# Nanobody design against a TusA family sulfurtransferase

Target, a sulfurtransferase TusA family protein from Pasteurellaceae: MVNYSLDLTAYRCPLPLFMAKRAIKLLSVDEQLCIHLHQDAILQDFVYLCEKHSCQIETLKHNSDNSIILITKK

Starting nanobody, numbered sequentially along its chain: DVQLQASGGGSVQAGGSLRLSCVASQNISRFDTLGWYRQVPGSQRERVALIEGLLILYAGSVEGRFTISRDNAKNSIYLQMNNLKPEDSAVYYCRAESSRAYWGQGTQVTVSS

Predicted starting complex, target first:
């Protein structure tokens, strides 16, 4: 079950990464955060962020319109 | 000390809309985090929406239906609630936080099917 949703499609690098980092800190263990990203987002940056903060990341959608990732706090 | 006064609750049928307001006794631009929470009897208070700088976060259950906003000139925080469902029935509390957190006294929202 997705606990929180965050729409970052209006923002460009580096702001989405900073905002995602802040949102991750608000999660409790096993809570899930769904993030909608601009089509130009570099998903590898979010992978590194999740590794640093003990989070699992999953790509739900990645196409020319947008990207959607799911982050689970561990 | 900061006082928060929440209002705008009421009874509506499913599919309806309500707009909650929360007026602060101090300039709301001084707070780091502003938000709305809700609680049904017997359950923990849950986060519905918050604003922290550019971050606007929604509970997944209300995403796309609820909109949090602020008006610094009126020292007010709002929650526009559209397409209301019976499971949205709760007491809604506003919250403002800087070094400490301040809570409104709540406003009841009742959604009938």
């Amino acid at each position: 079950m997705v606990n929180y949703s965050l729409d970052l499609t209006a923002y460009r690098c580096p702001l989405p990464l900073f905002m995602a980092k802040r949102a991750i800190k608000l999660l409790s263990v096993d809570e899930q955060l769904c993030i909608h990203l601009h089509q130009d987002a570099i998903l590898q940056d979010f992978v590194y962020l999740c590794e640093k903060h003990s989070c699992q990341i999953e790509t739900l959608k990645h196409n020319s319109d947008n990207s959607i990732i799911l982050i689970t706090k561990k | 000390d900061v006082q928060l006064q929440a209002s705008g609750g009421g009874s509506v049928q499913a599919g309806g809309s309500l707009r909650l307001s929360c007026v602060a006794s101090q300039n709301i631009s001084r707070f780091d985090t502003l938000g709305w929470y809700r609680q049904v009897p017997g359950s923990q208070r849950e986060r519905v929406a918050l604003i922290e700088g550019l971050l606007i976060l929604y509970a997944g259950s209300v995403e796309g239906r609820f909109t949090i906003s602020r008006d610094n000139a009126k020292n007010s925080i709002y929650l526009q609630m559209n397409n209301l469902k019976p499971e949205d029935s709760a007491v809604y509390y506003c919250r403002a936080e800087s070094s400490r957190a301040y809570w409104g006294q709540g406003t009841q929202v009742t959604v009938s099917s």

All structures and outcomes here come from computed predictions, and no affinity has been measured.

## CDR2 and the target's helical face

Step 1. What do L54D and I56F do together in the binder's CDR2 loop?

Prediction: Computed binding goes up sharply. Binder Leu54 rests against target Leu15 and Met19, whereas Asp54 forms a salt bridge with target Arg22, taking over from binder Glu52. The Glu52 backbone now hydrogen-bonds to Arg22, and binder Arg47 to the backbone of target Leu26. Position 56 only grazes the target, before and after. The new charge pair plausibly helps, but this step cannot separate the replacements. Both enter the template, the best design so far, on which each new step builds.

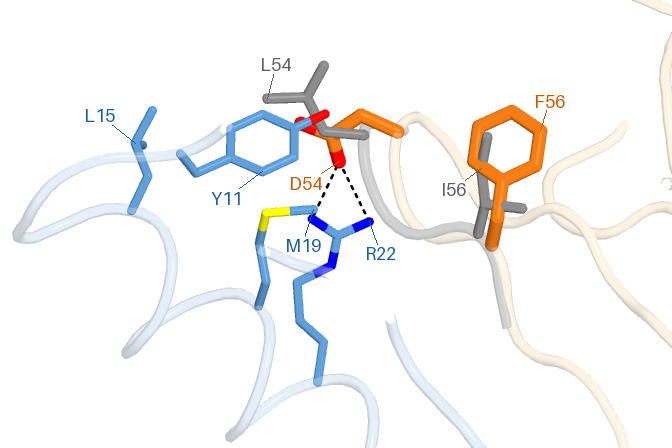
L54D and I56F, with old side chains gray, new ones orange, and target Tyr11, Leu15, Met19 and Arg22 blue. Throughout, dashed lines are the polar contacts of just the one model drawn; the text counts only contacts that most of the models share.

Step 2. How does L55Q, next door in CDR2, fare?

Prediction: The variant is far less likely to bind, by the model. Binder Leu55 nestles against target Leu6, Arg22 and Ala23, while the glutamine variant has no reliable placement. A polar amide probably suits this largely nonpolar patch poorly, and Leu55 stays.

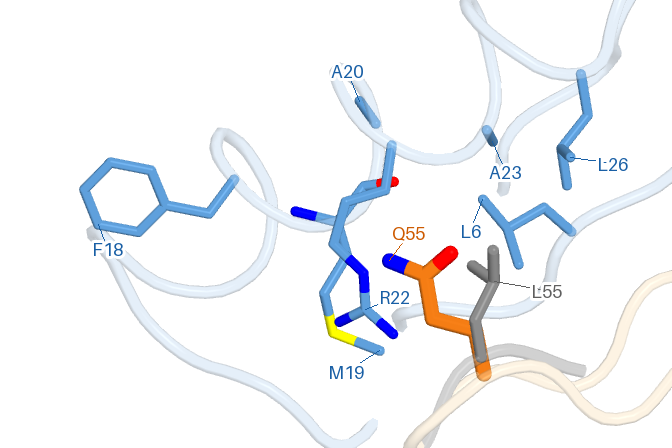
L55Q laid onto the template's pose, near target Leu6, Met19, Arg22 and Ala23.

## CDR2 along the target's strand

Step 3. What happens with L57I?

Prediction: The design is predicted to bind much more tightly and becomes the template. Binder Leu57 lies against Tyr4 on a target strand; Ile57 keeps that contact and also reaches Ala23 on the helix. Isoleucine branches closer to the backbone, which may fit the space between strand and helix better.

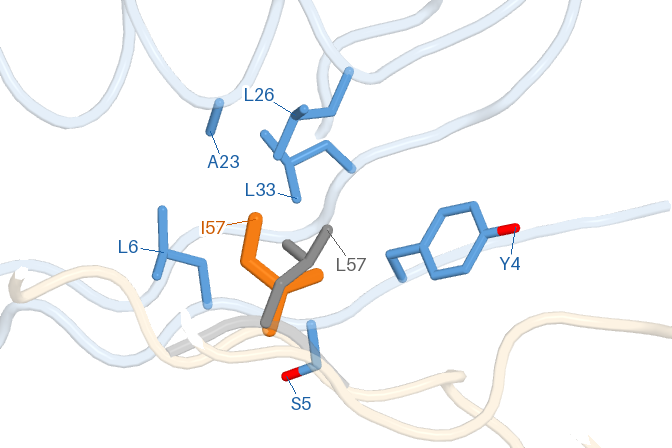
L57I near target Tyr4, Leu6, Ala23 and Leu26.

Step 4. What follows from I57L combined with A59G?

Prediction: Computed binding falls steeply, so neither is kept. Binder Leu57 gives up target Ala23, while Gly59, like alanine, only brushes target Asn3 and Tyr4. The template's salt bridge from Arg47 to target Glu31 also goes, as does its contact from Asp54 to target Met19. Undoing step 3 could explain the drop, leaving glycine's part unknown.

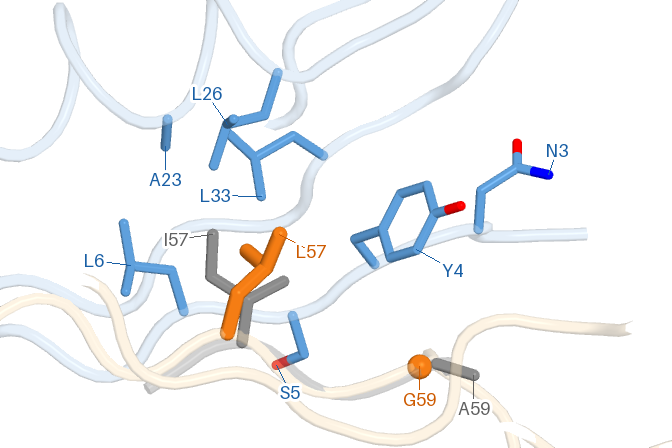
I57L and A59G near target Asn3, Tyr4 and Ala23.

Step 5. What does F56L do alone?

Prediction: The variant is predicted to bind more weakly, and Phe56 stays. Either side chain only skims target Ser5 and Leu6, so the contacts do not explain the preference. The result does suggest that phenylalanine contributes to the gain in step 1.

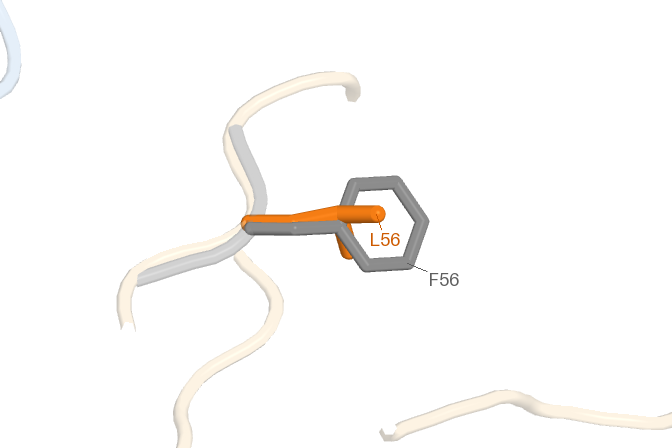
F56L, with no target residue close enough to be drawn.

## Around target Met19, Arg22 and Leu26

Step 6. What is the effect of the charge reversal D54R?

Prediction: Binding becomes much less likely, by the model. Binder Asp54 pairs with target Arg22 and leans on Met19; arginine loses the salt bridge and makes only glancing contact with target Tyr11, Leu15 and Met19. Repulsion from Arg22 may add to the cost. Asp54 is retained.

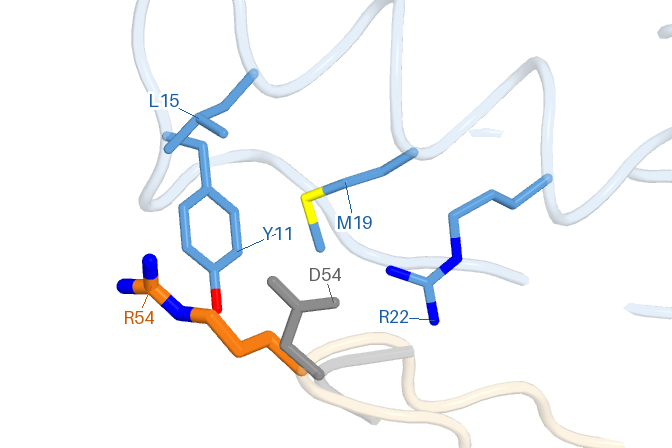
D54R near target Tyr11, Leu15, Met19 and Arg22.

Step 7. How does the interface respond to L55W?

Prediction: Much weaker binding is predicted. In this template, Leu55 sits among target Leu6, Met19, Arg22 and Ala23, but tryptophan yields no dependable complex. Its double ring is probably too bulky for the site, and the replacement is dropped.

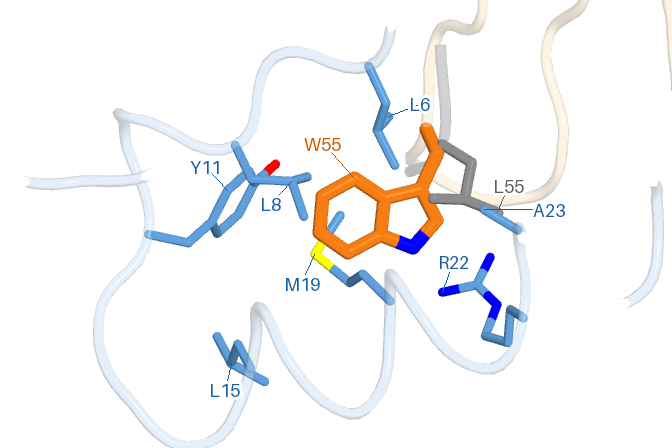
L55W laid onto the template's pose, near target Leu6, Met19, Arg22 and Ala23.

Step 8. What comes of G53T in CDR2?

Prediction: Computed binding goes down a long way, so Gly53 remains. Both residues scarcely meet target Arg22, but with threonine, neighbouring binder Asp54 loses its contact with target Met19. Glycine may permit a loop shape that a branched side chain disturbs.

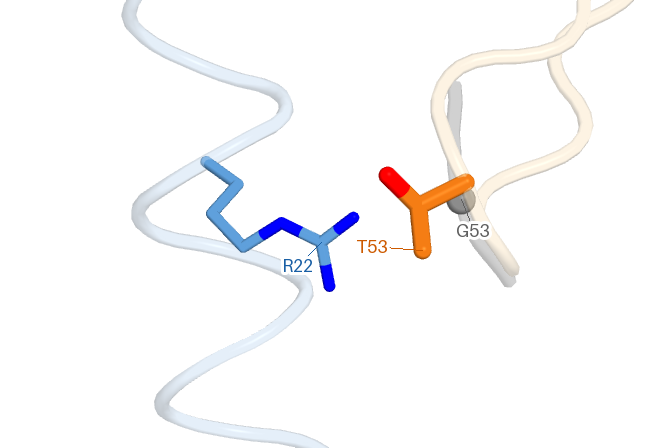
G53T beside target Arg22.

Step 9. What about L55F?

Prediction: By the model, this variant is far less likely to bind. Leucine's fit against target Leu6 and the helix gives way to an uncertain binding arrangement. Phenylalanine is also hydrophobic, so size and shape appear to matter here as well. The template keeps Leu55.

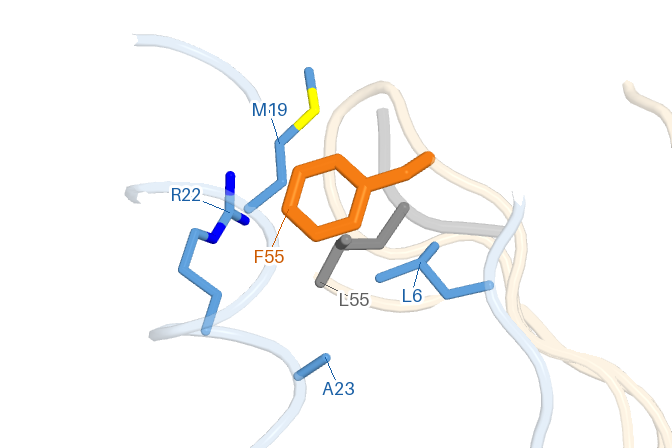
L55F near target Leu6, Met19, Arg22 and Ala23.

Step 10. What does L50V, earlier in CDR2, change?

Prediction: The design is predicted to bind more weakly and is set aside. Binder Leu50 reaches target Leu26, whereas valine, probably too short, has no lasting target contact. New hydrogen bonds from the binder's framework Glu63 to target Ser5 and His36 apparently do not compensate.

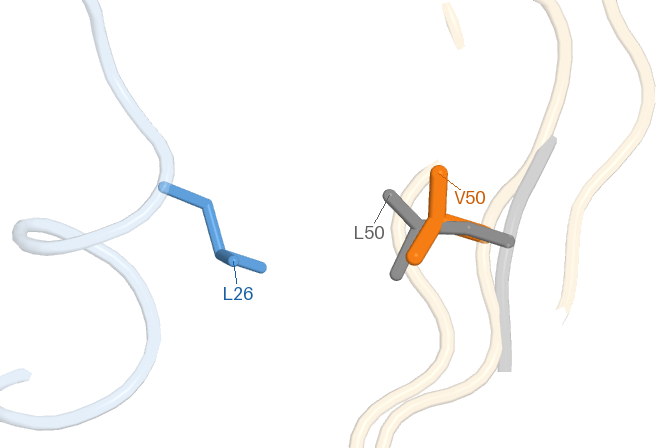
L50V beside target Leu26.

Step 11. How does L55Y compare with the template?

Prediction: Computed binding drops heavily, and Leu55 stays. Where leucine lodges between target Leu6 and the helix, tyrosine leaves the model without a trustworthy pose. Its rigid ring and polar hydroxyl may both be hard to accommodate.

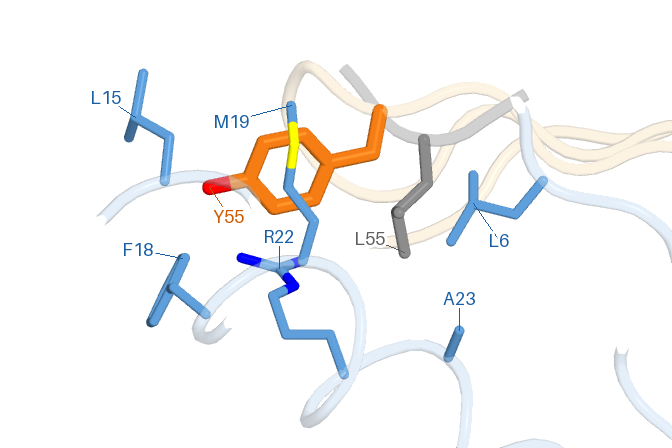
L55Y near target Leu6, Met19, Arg22 and Ala23.

Step 12. What results from E52M in CDR2?

Prediction: The variant is predicted to bind far more weakly. The backbone hydrogen bond to target Arg22 survives, and binder Met52 and Ile57 both gain contact with target Leu26, but binder Arg47 loses its salt bridge to target Glu31. That loss, or removing a negative charge near Arg22, may outweigh the added packing. Glu52 is kept.

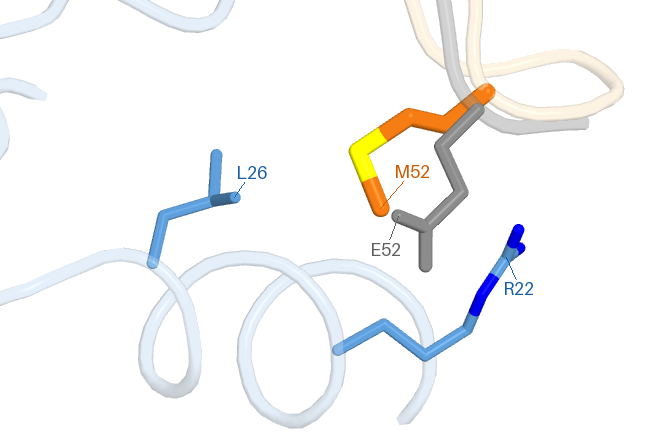
E52M near target Arg22 and Leu26.

## Between target Tyr4 and Arg22

Step 13. Where does A59Y, at the end of CDR2, lead?

Prediction: The model makes binding much less likely, so the template is unchanged. Binder Ala59 lies just within reach of target Asn3 and Tyr4, and with tyrosine no convincing complex emerges. The large ring might disrupt the adjacent backbone pairing of binder Tyr58 and Gly60 with the target strand.

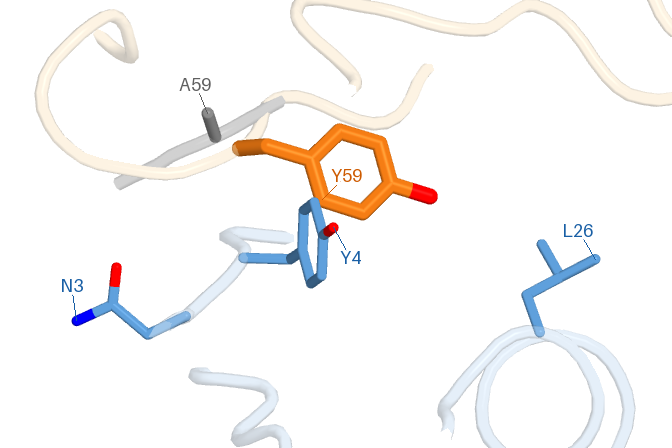
A59Y laid onto the template's pose, near target Asn3, Tyr4 and Leu26.

Step 14. What does D54S do?

Prediction: Computed binding goes down greatly, and Asp54 remains. Aspartate engages target Met19 and Arg22, while the serine variant cannot be placed with confidence. Small, neutral serine probably offers neither aspartate's charge pairing nor the nonpolar surface of the original leucine.

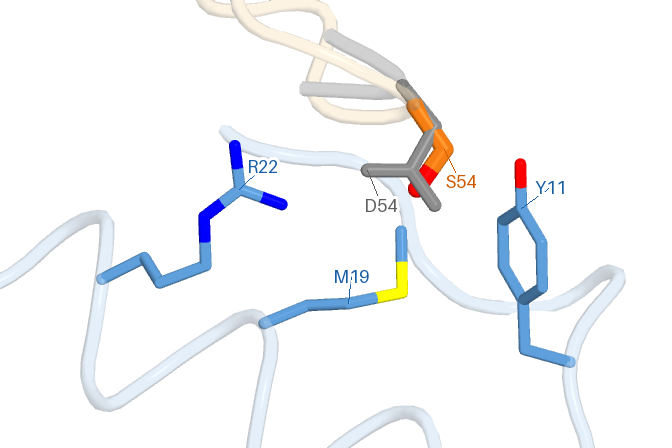
D54S near target Tyr11, Met19 and Arg22.

Step 15. How does A59L turn out?

Prediction: Tighter binding is predicted, and Leu59 joins the template. Alanine hardly reaches target Tyr4, but leucine presses against it, although binder Arg47 loses its hydrogen bond to that residue. A medium-sized aliphatic side chain seems to add packing without the crowding suspected for tyrosine.

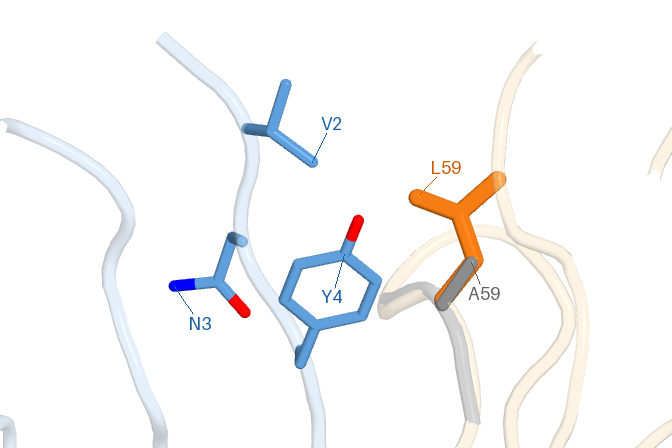
A59L near target Val2, Asn3 and Tyr4.

Step 16. What happens when D54L accompanies I57L?

Prediction: Computed binding goes down, and neither is carried forward. Binder Leu54 loses the salt bridge to target Arg22 and only grazes Tyr11, Leu15 and Met19, while binder Leu57 keeps target Tyr4 but loses Ala23. Binder Glu52 trades its backbone hydrogen bond to Arg22 for a salt bridge, perhaps softening the loss. The cost cannot be divided between the replacements.

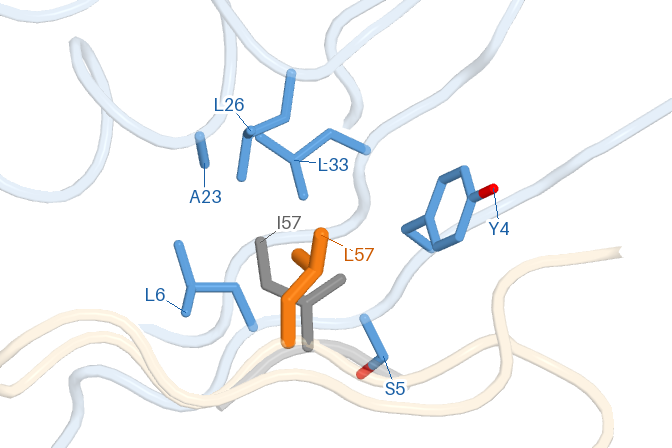
I57L near target Tyr4, Leu6, Ala23 and Leu26.

Step 17. What do L50F and D54E do together?

Prediction: Computed binding is about the same, so the template stands. Binder Phe50 keeps target Leu26 and adds Tyr4, and binder Arg47 regains its hydrogen bond to Tyr4. Binder Glu54 preserves the salt bridge to target Arg22 but leaves Met19, and binder Ile57 loses target Ala23. Gains and losses may cancel, though neither replacement is tested alone.

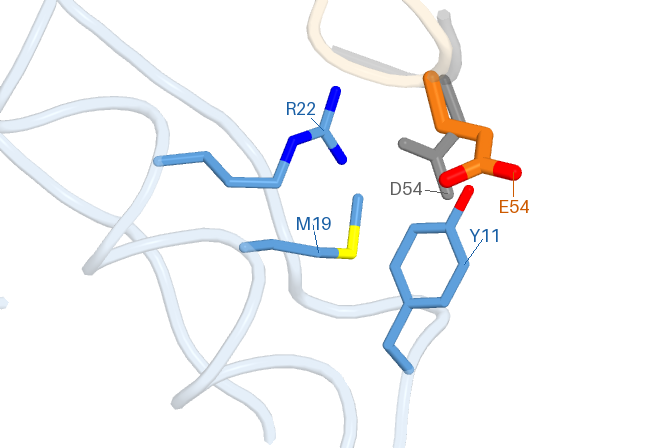
D54E near target Tyr11, Met19 and Arg22.

## The whole interface

The best design overall carries L54D, I56F, L57I and A59L, and is predicted to bind far more tightly than the starting nanobody, with a confidently modelled interface.

Final sequence: DVQLQASGGGSVQAGGSLRLSCVASQNISRFDTLGWYRQVPGSQRERVALIEGDLFIYLGSVEGRFTISRDNAKNSIYLQMNNLKPEDSAVYYCRAESSRAYWGQGTQVTVSS

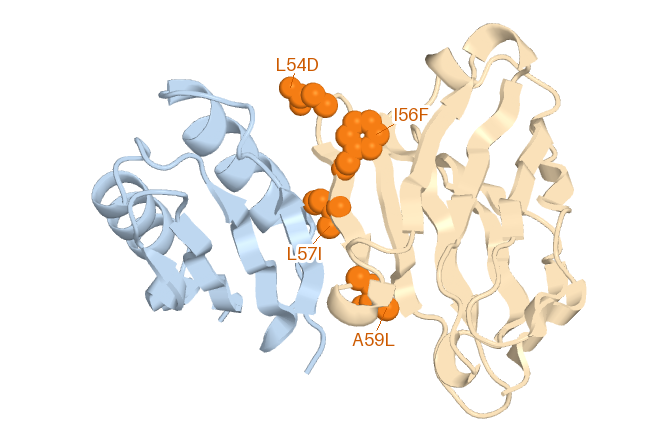
The final complex, with the target pale blue, the binder pale orange and the side chains that differ from the start as orange spheres.

The predictions favor a binder that pairs with the target's strand and covers the neighbouring helix. Binder Tyr58 and Gly60 make backbone hydrogen bonds with target Ser5 and Asn3, respectively. From the framework, Glu63 rests on target Ser5, and Arg47 engages target Tyr4, Leu26 and Glu31. None of these binder positions is varied here.

For nonpolar packing, the model prefers Leu55 against target Leu6 and the helix, Ile57 spanning target Tyr4 and Ala23, Leu59 on Tyr4, and a side chain at 50 long enough to reach target Leu26. Near target Arg22 it favors Glu52, Gly53 and an acidic residue at 54. It also prefers phenylalanine to leucine at 56, for reasons the contacts leave open.

By these predictions, the choices to avoid are aromatic rings or glutamine at 55, arginine or serine at 54, leucine at 57, tyrosine at 59, threonine at 53, methionine at 52 and valine at 50.